# A nanobody against the N-terminal face of a cytidine deaminase

The covered surface of this Kickxellaceae cytidine deaminase comprised an acidic N-terminal loop, the helix that follows it, and a neighboring turn between two strands. The nanobody met it with all three CDRs and part of its framework.

Target sequence: MFQFTFEEPSDQQSVELVRCSLEARENSHSPYSKLRVGASIRAVGGRIFNGCNIESCSYSPTICAERVAVASAVAAGYTQFEAIAISSDLKDAITPCGVCRQFMREFSKDLPILLVRSDGMVCRTDLTELLPGSFGPDSLDQPHRAV

Starting nanobody: EVQLVESGGGVVQPGGSLRLSCAASGFTFSKYMMYWYRQAAGIERELIASIFYDGFTIYVDSVKGRFTISRDNSENTMYLQMNSLRAEDTGLYYCARMKSRSSYRPGGSDDDDYYWGQGTLVTVSS

In silico complex, binder last:
């Protein structure tokens, strides 16, 4: 069973990412679940891109905060990432859903992830841990069988 | 040894104000996040505000816009300014500092994850 250990963020870059994710959470459009989720991703070079969940009443068009953050970065021309922080207004931290894990995998096998608890404490993990044995762009470089 | 001492509680009318203080000792105050919790009779403690060592603040929705957490690292003191007090704000107010680590436990309590003060009582009644 996966267990999270939480600690105070100790370095300035992590504190900034945590803060940005908590601020982004406040912009959530979540009238159906009432759950606000924020995400902040730092690109190589230090620029931070934010996202929050955007719920659709027809459910399937809903976009998670993580995917909004990554999409914002890619749309601005950034495809290399240093870390992502994910916050919510639940008492305990949440983990990204499977769709978001696979979406992030497109850009990094081992992206560092900060899971932010509502009091500001963090659990540090990474995409290798959350999506083990994952399919990714490097999987498509394998030779195809000729016979 | 970690010590936290709350003060400033009292009886006020609805709409009134109080300022709580938390004097800290036994650790390097400026390096830790600090928290305010409250506990009404018959319920578990609830987090109401957090403050980072650099002054960034987090509030639960029920106190946003009415309460202000602050800290003075030179005096090893945290504060909670409470305005527009309501009857539902009545309770025992605790300051807290996180121990070293905490683990997620379904249905678990926060009590073992923090150092706590003794609490200061706030009563909001007409």

All structures were predicted, and every verdict on binding was computed from them rather than measured. Numbering is sequential along each chain, not by an antibody scheme.

At the start, CDR2 lay against the target helix at V15, V18, R19 and L22, while CDR3 followed target F4 to F6. CDR1 spanned target E8 and the turn at D119 and G120. Framework residues D61 and K64 formed salt bridges with target R36 and E26, respectively.

## The N-terminal loop and the start of the helix

Round 1 tried Y53→K + S102→R. Binder Y53 had rested on target V15, and S102 had hydrogen-bonded to target R117 and the F6 backbone. The pair was predicted to weaken binding. K53 only grazed target S10, and R102 only brushed F4 to F6, so lost packing and lost hydrogen bonds were both plausible causes.

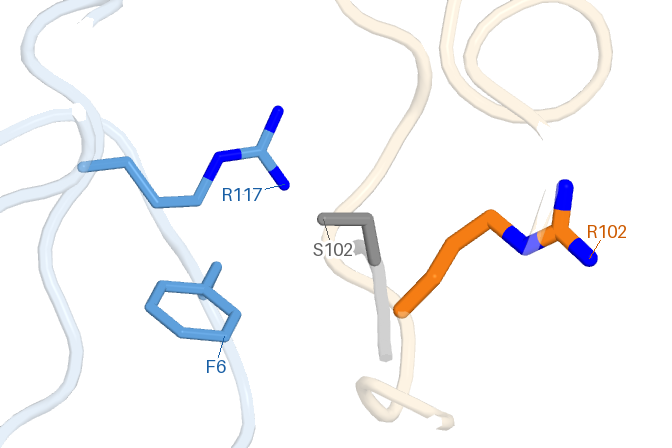
S102→R beside target F6 and R117, with the old side chain gray, the new one orange and target residues blue. The close-ups each come from a single predicted structure, whose polar contacts are dashed; some don't hold up in repeat predictions, and the text doesn't count them.

Round 2 made S103→I + Y104→R in CDR3. S103 had scarcely reached target F4 and T5, while Y104 had paired backbones with target F4 and leaned on D92. Predicted binding strengthened, and this design became the incumbent. I103 paired with the target F6 backbone and packed against M121, binder R101 gained a backbone bond to target E8, and R104 made only glancing contact. CDR3 seemed to have shifted along the loop, perhaps steadied by isoleucine against the nonpolar methionine.

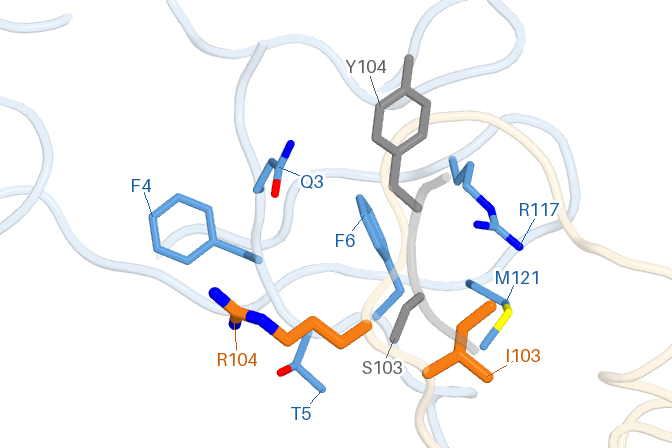
S103→I + Y104→R near target Q3 to F6, R117 and M121, with the old binder laid onto the new pose.

## CDR2 on the helix face

In round 3, F52→M + F56→R replaced two rings: F52 had covered target P9, V15, V18 and G120, and F56 had lain on target R19 and L22. The changes were predicted to weaken binding greatly. The variant could not be placed reliably, leaving no contacts to interpret. Losing the broad F52 ring and bringing a positive charge toward target R19 were both possible reasons.

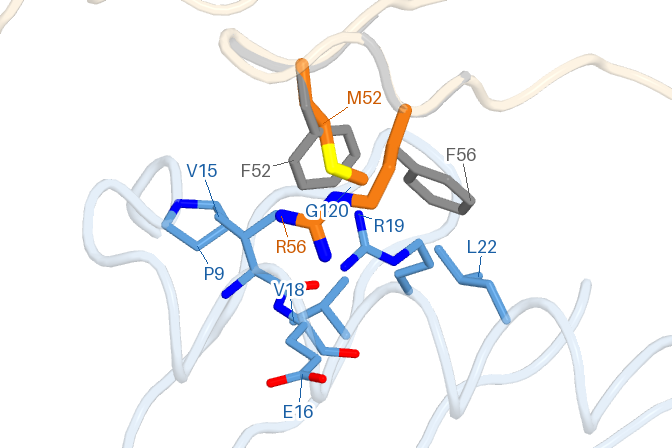
F52→M + F56→R laid onto the earlier design's pose, near target P9, V15, V18, R19, L22 and G120.

Round 4 combined F52→L + I103→R, altering the same ring and the isoleucine that met target F6 and M121. Modelled binding weakened. L52 retained target P9 and V15 but lost V18 and G120; R103 kept the backbone bond but lost M121. Both sites probably suffered from reduced nonpolar contact.

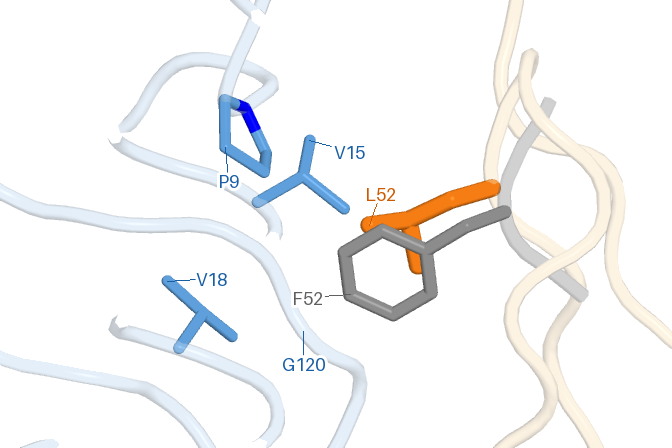
F52→L among target P9, V15, V18 and G120.

Round 5 introduced D54→E + G108→Q. Binder D54 had formed a salt bridge with target R19, and G108 had skimmed target K91 and R117. The prediction was for weaker binding. E54 lost the bridge despite keeping its charge, Q108 found no steady partner, and binder R101 and I103 lost their backbone bonds to the target. Either larger side chain may have disturbed the fit.

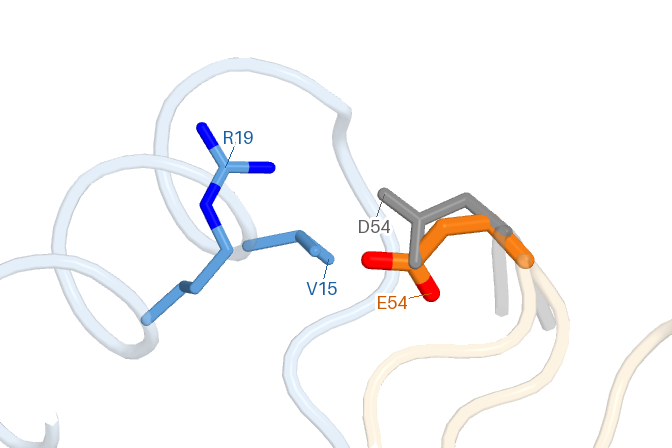
D54→E beside target V15 and R19.

Round 6 tested Y53→F + F56→G. Y53 had contacted target S10 and V15, with a hydrogen bond to the S10 backbone, and F56 had covered target R19 and L22. Together they were predicted to strengthen binding, and both were carried forward. F53 lay against target S10, D11 and V15 without that bond. G56 hardly reached target R19, but binder F52 now packed there and D54 met target Q12. Removing a bulky ring may have let CDR2 settle closer.

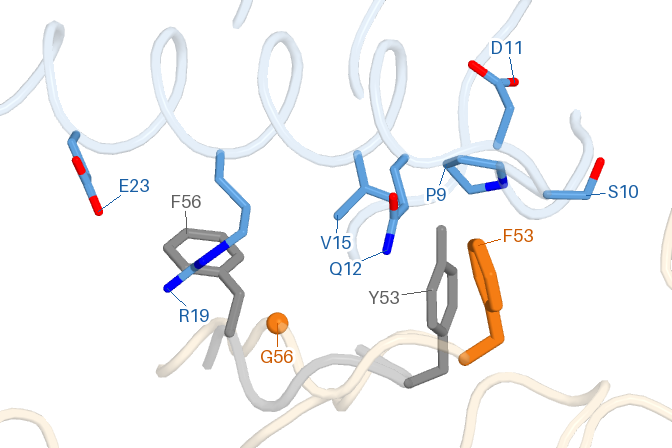
Y53→F + F56→G with target P9 to Q12, V15, R19 and E23.

## The turn at target D119 and G120

Round 7 brought S50→D + G108→A. Binder S50 had hydrogen-bonded to the target D119 backbone, while G108 had lightly touched target D92 and R117. Predicted binding fell sharply. D50 lost the hydrogen bond and binder F52 left target G120, although A108 gained contact with target K91. Placing a carboxylate beside the acidic D119, where a hydroxyl had served, was the likelier problem.

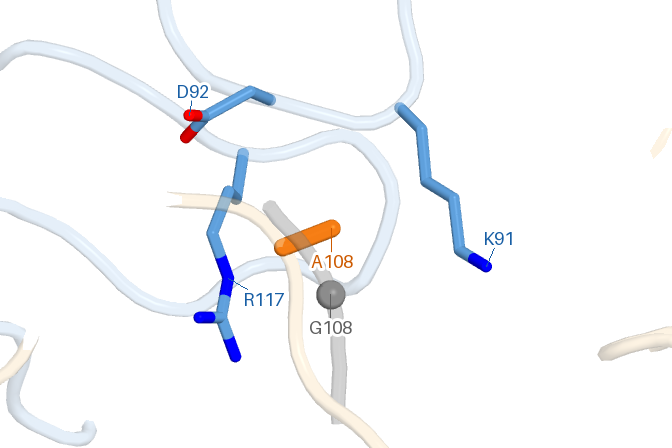
G108→A near target K91, D92 and R117.

Round 8 paired M33→K + P106→F. M33 had packed against target E8 and G120 and made a backbone hydrogen bond to E8; P106 had only grazed target F6 and D92. Binding was predicted to be much weaker. No dependable pose emerged, so the cause stayed uncertain. Lysine may have been costly to bury, or losing proline may have reshaped CDR3.

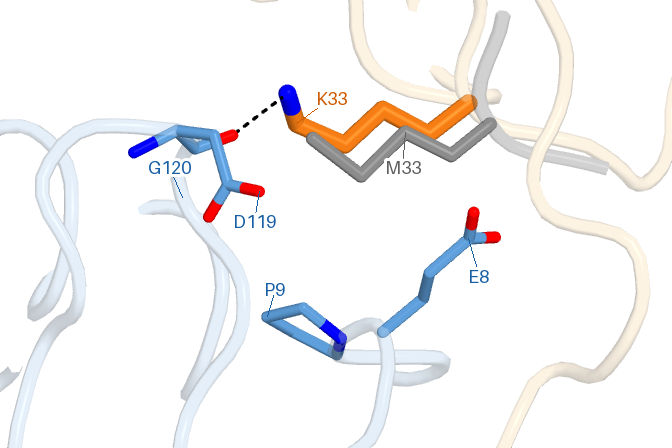
M33→K among target E8, P9, D119 and G120.

## Both ends of the helix and the CDR3 backbone

Round 9 made I58→L + I103→S. Binder I58 had sat on target L22, and I103 had engaged target F6 and M121. This was predicted to weaken binding substantially. L58 still reached L22, but S103 lost both of the isoleucine's contacts, making position 103 the more likely source of the loss.

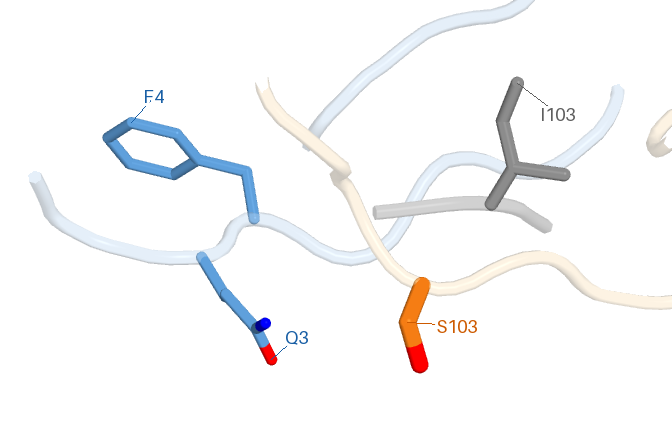
I103→S near target Q3 and F4, with the old binder laid onto the new pose.

In round 10, F53→K + I103→S joined that same serine to a replacement of the ring on target S10, D11 and V15. A large drop in predicted binding followed. K53 hydrogen-bonded to the S10 backbone but gave up the packing, and the bond to target F6 passed from binder position 103 back to S102. Polar contacts apparently could not make up for the missing nonpolar ones.

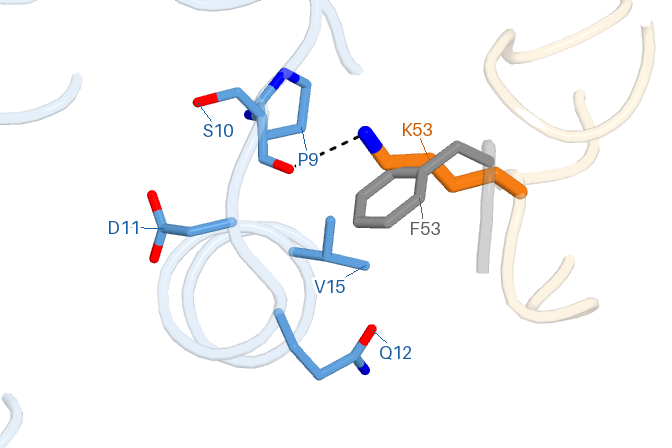
F53→K beside target P9 to Q12 and V15.

Round 11 tried G56→F + I58→E, where G56 had barely met target R19 and I58 had covered target L22. The pair greatly weakened modelled binding, and no trustworthy placement was found. Since earlier designs had accommodated F56, suspicion fell mainly on setting a charged glutamate against the target's leucine.

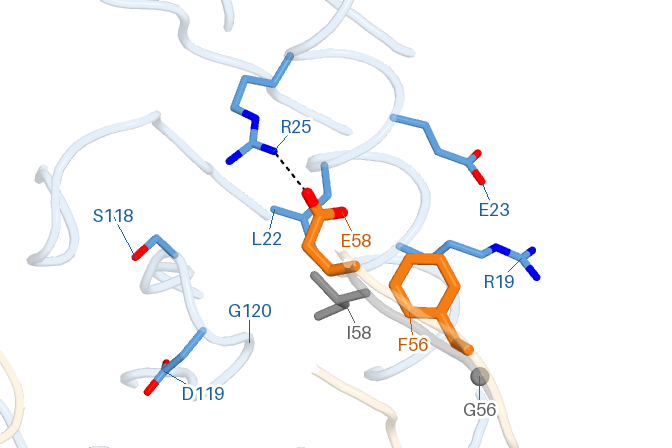
G56→F + I58→E with target R19, L22, E23, R25 and S118 to G120.

## Around target E7 and E8

Round 12 introduced Y32→R + S102→R. Y32 had only brushed target E8, and S102 had made marginal contact with target T5 to E7. The changes were predicted to strengthen binding and entered the incumbent. R32 formed a salt bridge with E8, while R102 lay along E7 and bridged to it, suggesting a gain from complementary charge. R102 had made no such bridge in round 1, so its value may have depended on the CDR3 shift of round 2.

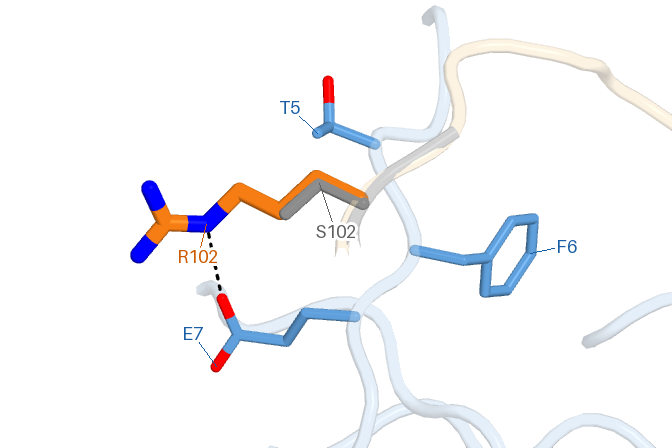
S102→R beside target T5, F6 and E7.

Round 13 tested R32→Y + I103→R, at the salt bridge to target E8 and the backbone bond to target F6. Computed binding weakened. Y32 hardly touched E8, and R103 kept its backbone bond but sat near the positive target R117. The lost attraction and the added repulsion could each have contributed.

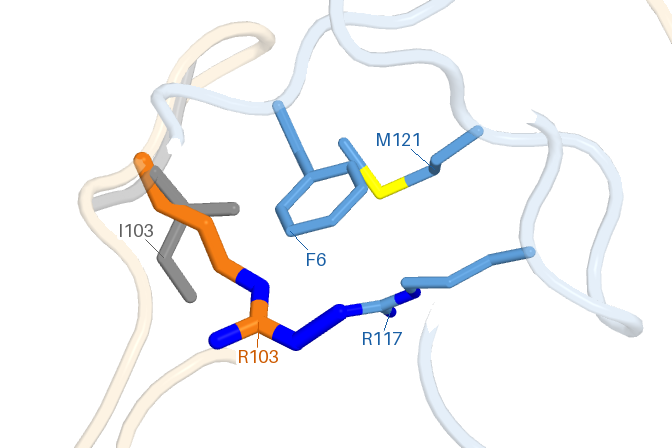
I103→R among target F6, R117 and M121.

## The turn and the loop-to-helix junction

Round 14 combined Y35→N + T57→E. Binder Y35 had leaned on target D119, and T57 had made a backbone hydrogen bond to target R19. The result was far weaker predicted binding. Both new residues kept only faint contact with those partners. Asparagine was probably too short to replace the ring, and glutamate formed no salt bridge despite the nearby arginine.

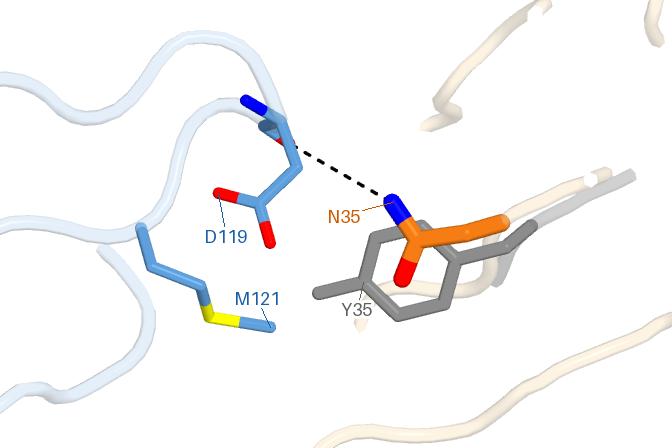
Y35→N near target D119 and M121.

Round 15 made F53→Y + P106→M. F53 had covered target P9, S10, D11 and V15, whereas P106 had no stable partner. Predicted binding was essentially unchanged, and the incumbent stayed. Y53 exchanged P9 packing for hydrogen bonds to the target S10 and Q12 backbones, and M106 reached target M1. These gains may have been too small to outweigh the displaced water and lost packing.

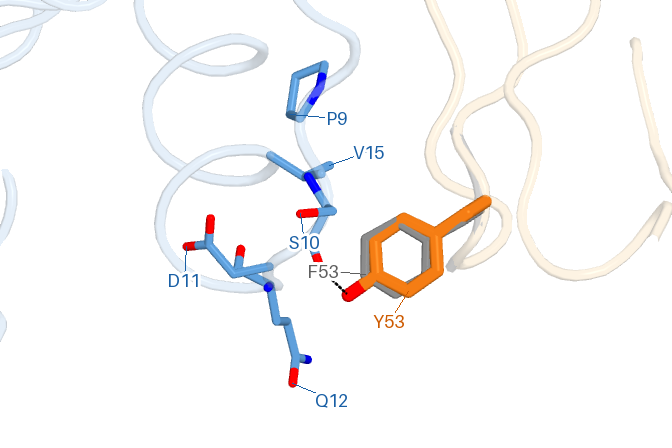
F53→Y beside target P9 to Q12 and V15.

In round 16, Y35→R + D54→T altered the ring on target D119 and the aspartate against target Q12 and V15. They were predicted to weaken binding markedly. Both replacements kept those contacts, and R35 even added a hydrogen bond to the D119 backbone, but binder S50 lost its own bond there. Arginine may have displaced the serine, though the contacts did not explain so large a loss.

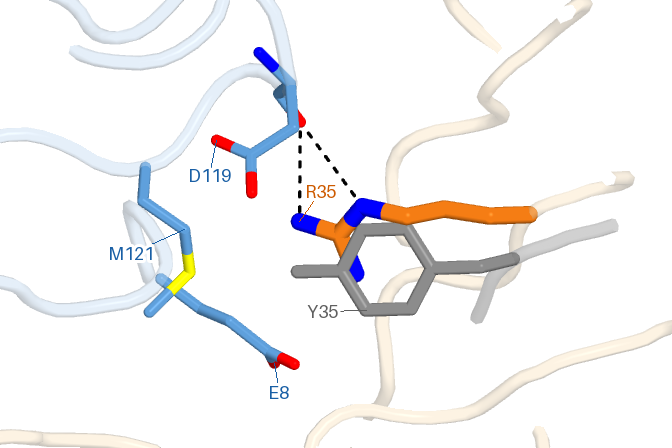
Y35→R among target E8, D119 and M121.

Round 17 paired F53→Y + M98→W. Binder F53 had spanned target P9 to D11 and V15, and M98 had rested on target M121. Modelled binding dropped steeply. W98 touched target F6 and R117 as well as M121, and Y53 again bonded to the target backbone, but binder F52 left target G120 and D54 lost its packing on the helix. Because Y53 had been tolerated in round 15, the bulky tryptophan was the likelier cause.

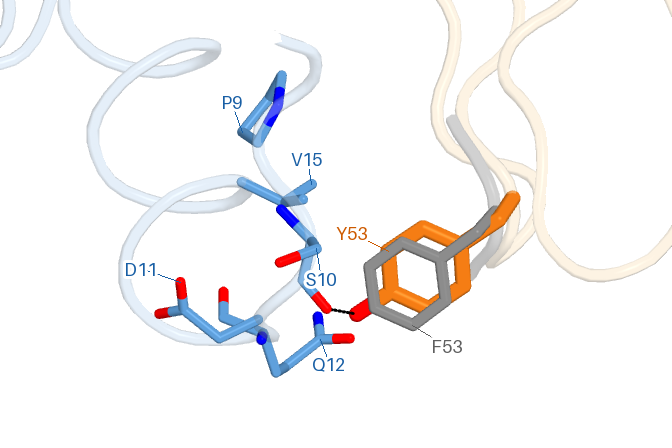
F53→Y with target P9, S10, D11, Q12 and V15.

## CDR3 along target F4 to E7

Round 18 tried R102→M + R104→F. R102 had held the salt bridge to target E7, and R104 had lain against target T5. The pair was predicted to weaken binding severely. M102 and F104 paired with the target F6 and F4 backbones, as those positions had at the start, and packed on F6 and R117, and on F4 and D92, respectively. That packing apparently did not repay the lost bridge and the slip back to the earlier alignment.

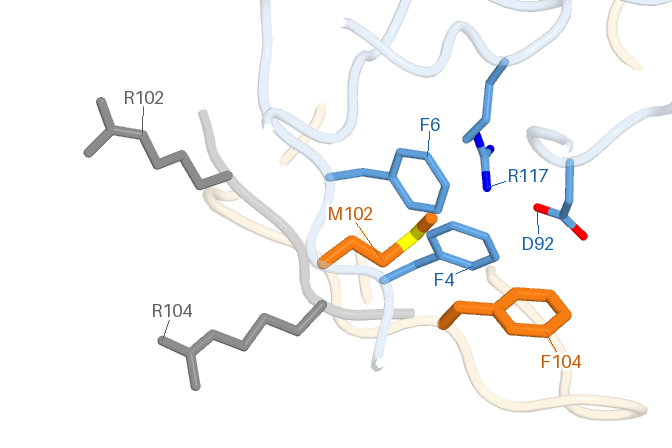
R102→M + R104→F near target F4, F6, D92 and R117, with the old binder laid onto the new pose.

## The whole interface

The best design was the incumbent from round 12, carrying Y32→R + Y53→F + F56→G + S102→R + S103→I + Y104→R. Its interface was modelled with confidence, and it was predicted to bind far more strongly than the starting nanobody.

Final sequence: EVQLVESGGGVVQPGGSLRLSCAASGFTFSKRMMYWYRQAAGIERELIASIFFDGGTIYVDSVKGRFTISRDNSENTMYLQMNSLRAEDTGLYYCARMKSRRIRRPGGSDDDDYYWGQGTLVTVSS

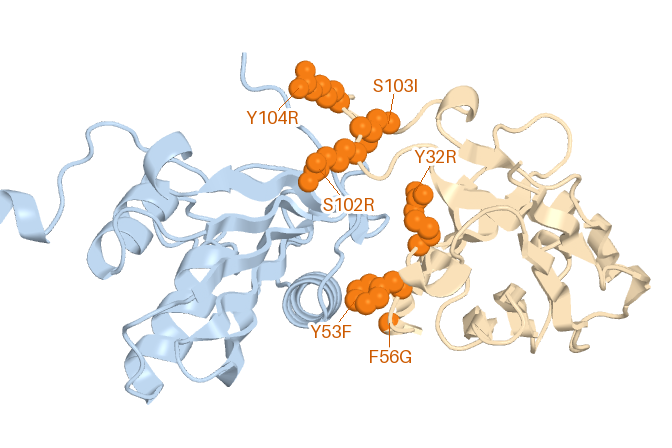
The final complex, with the target pale blue, the binder pale orange and the side chains that differ from the start as orange spheres.

Changes always came in pairs, so preferences at single positions remain inferences. Along the target's N-terminal loop, the predictions favored arginines at binder positions 32 and 102, facing target E8 and E7, with backbone pairing through binder R101 and I103. On the helix they favored nonpolar cover from binder F52, an aromatic ring at 53 and I58, alongside D54 and a glycine at 56. At the turn they favored keeping binder M33, Y35 and M98 for packing and S50 for its hydrogen bond. The framework salt bridges from D61 and K64 persisted but were never varied.

The predictions disfavored designs that put new charges at binder positions 33, 35, 50, 53 or 56 to 58, removed the ring at 52, enlarged 98, or replaced I103 with serine or arginine. Added charge fared best opposite the loop's two glutamates, and extra contacts were no guarantee of stronger predicted binding when existing ones were lost.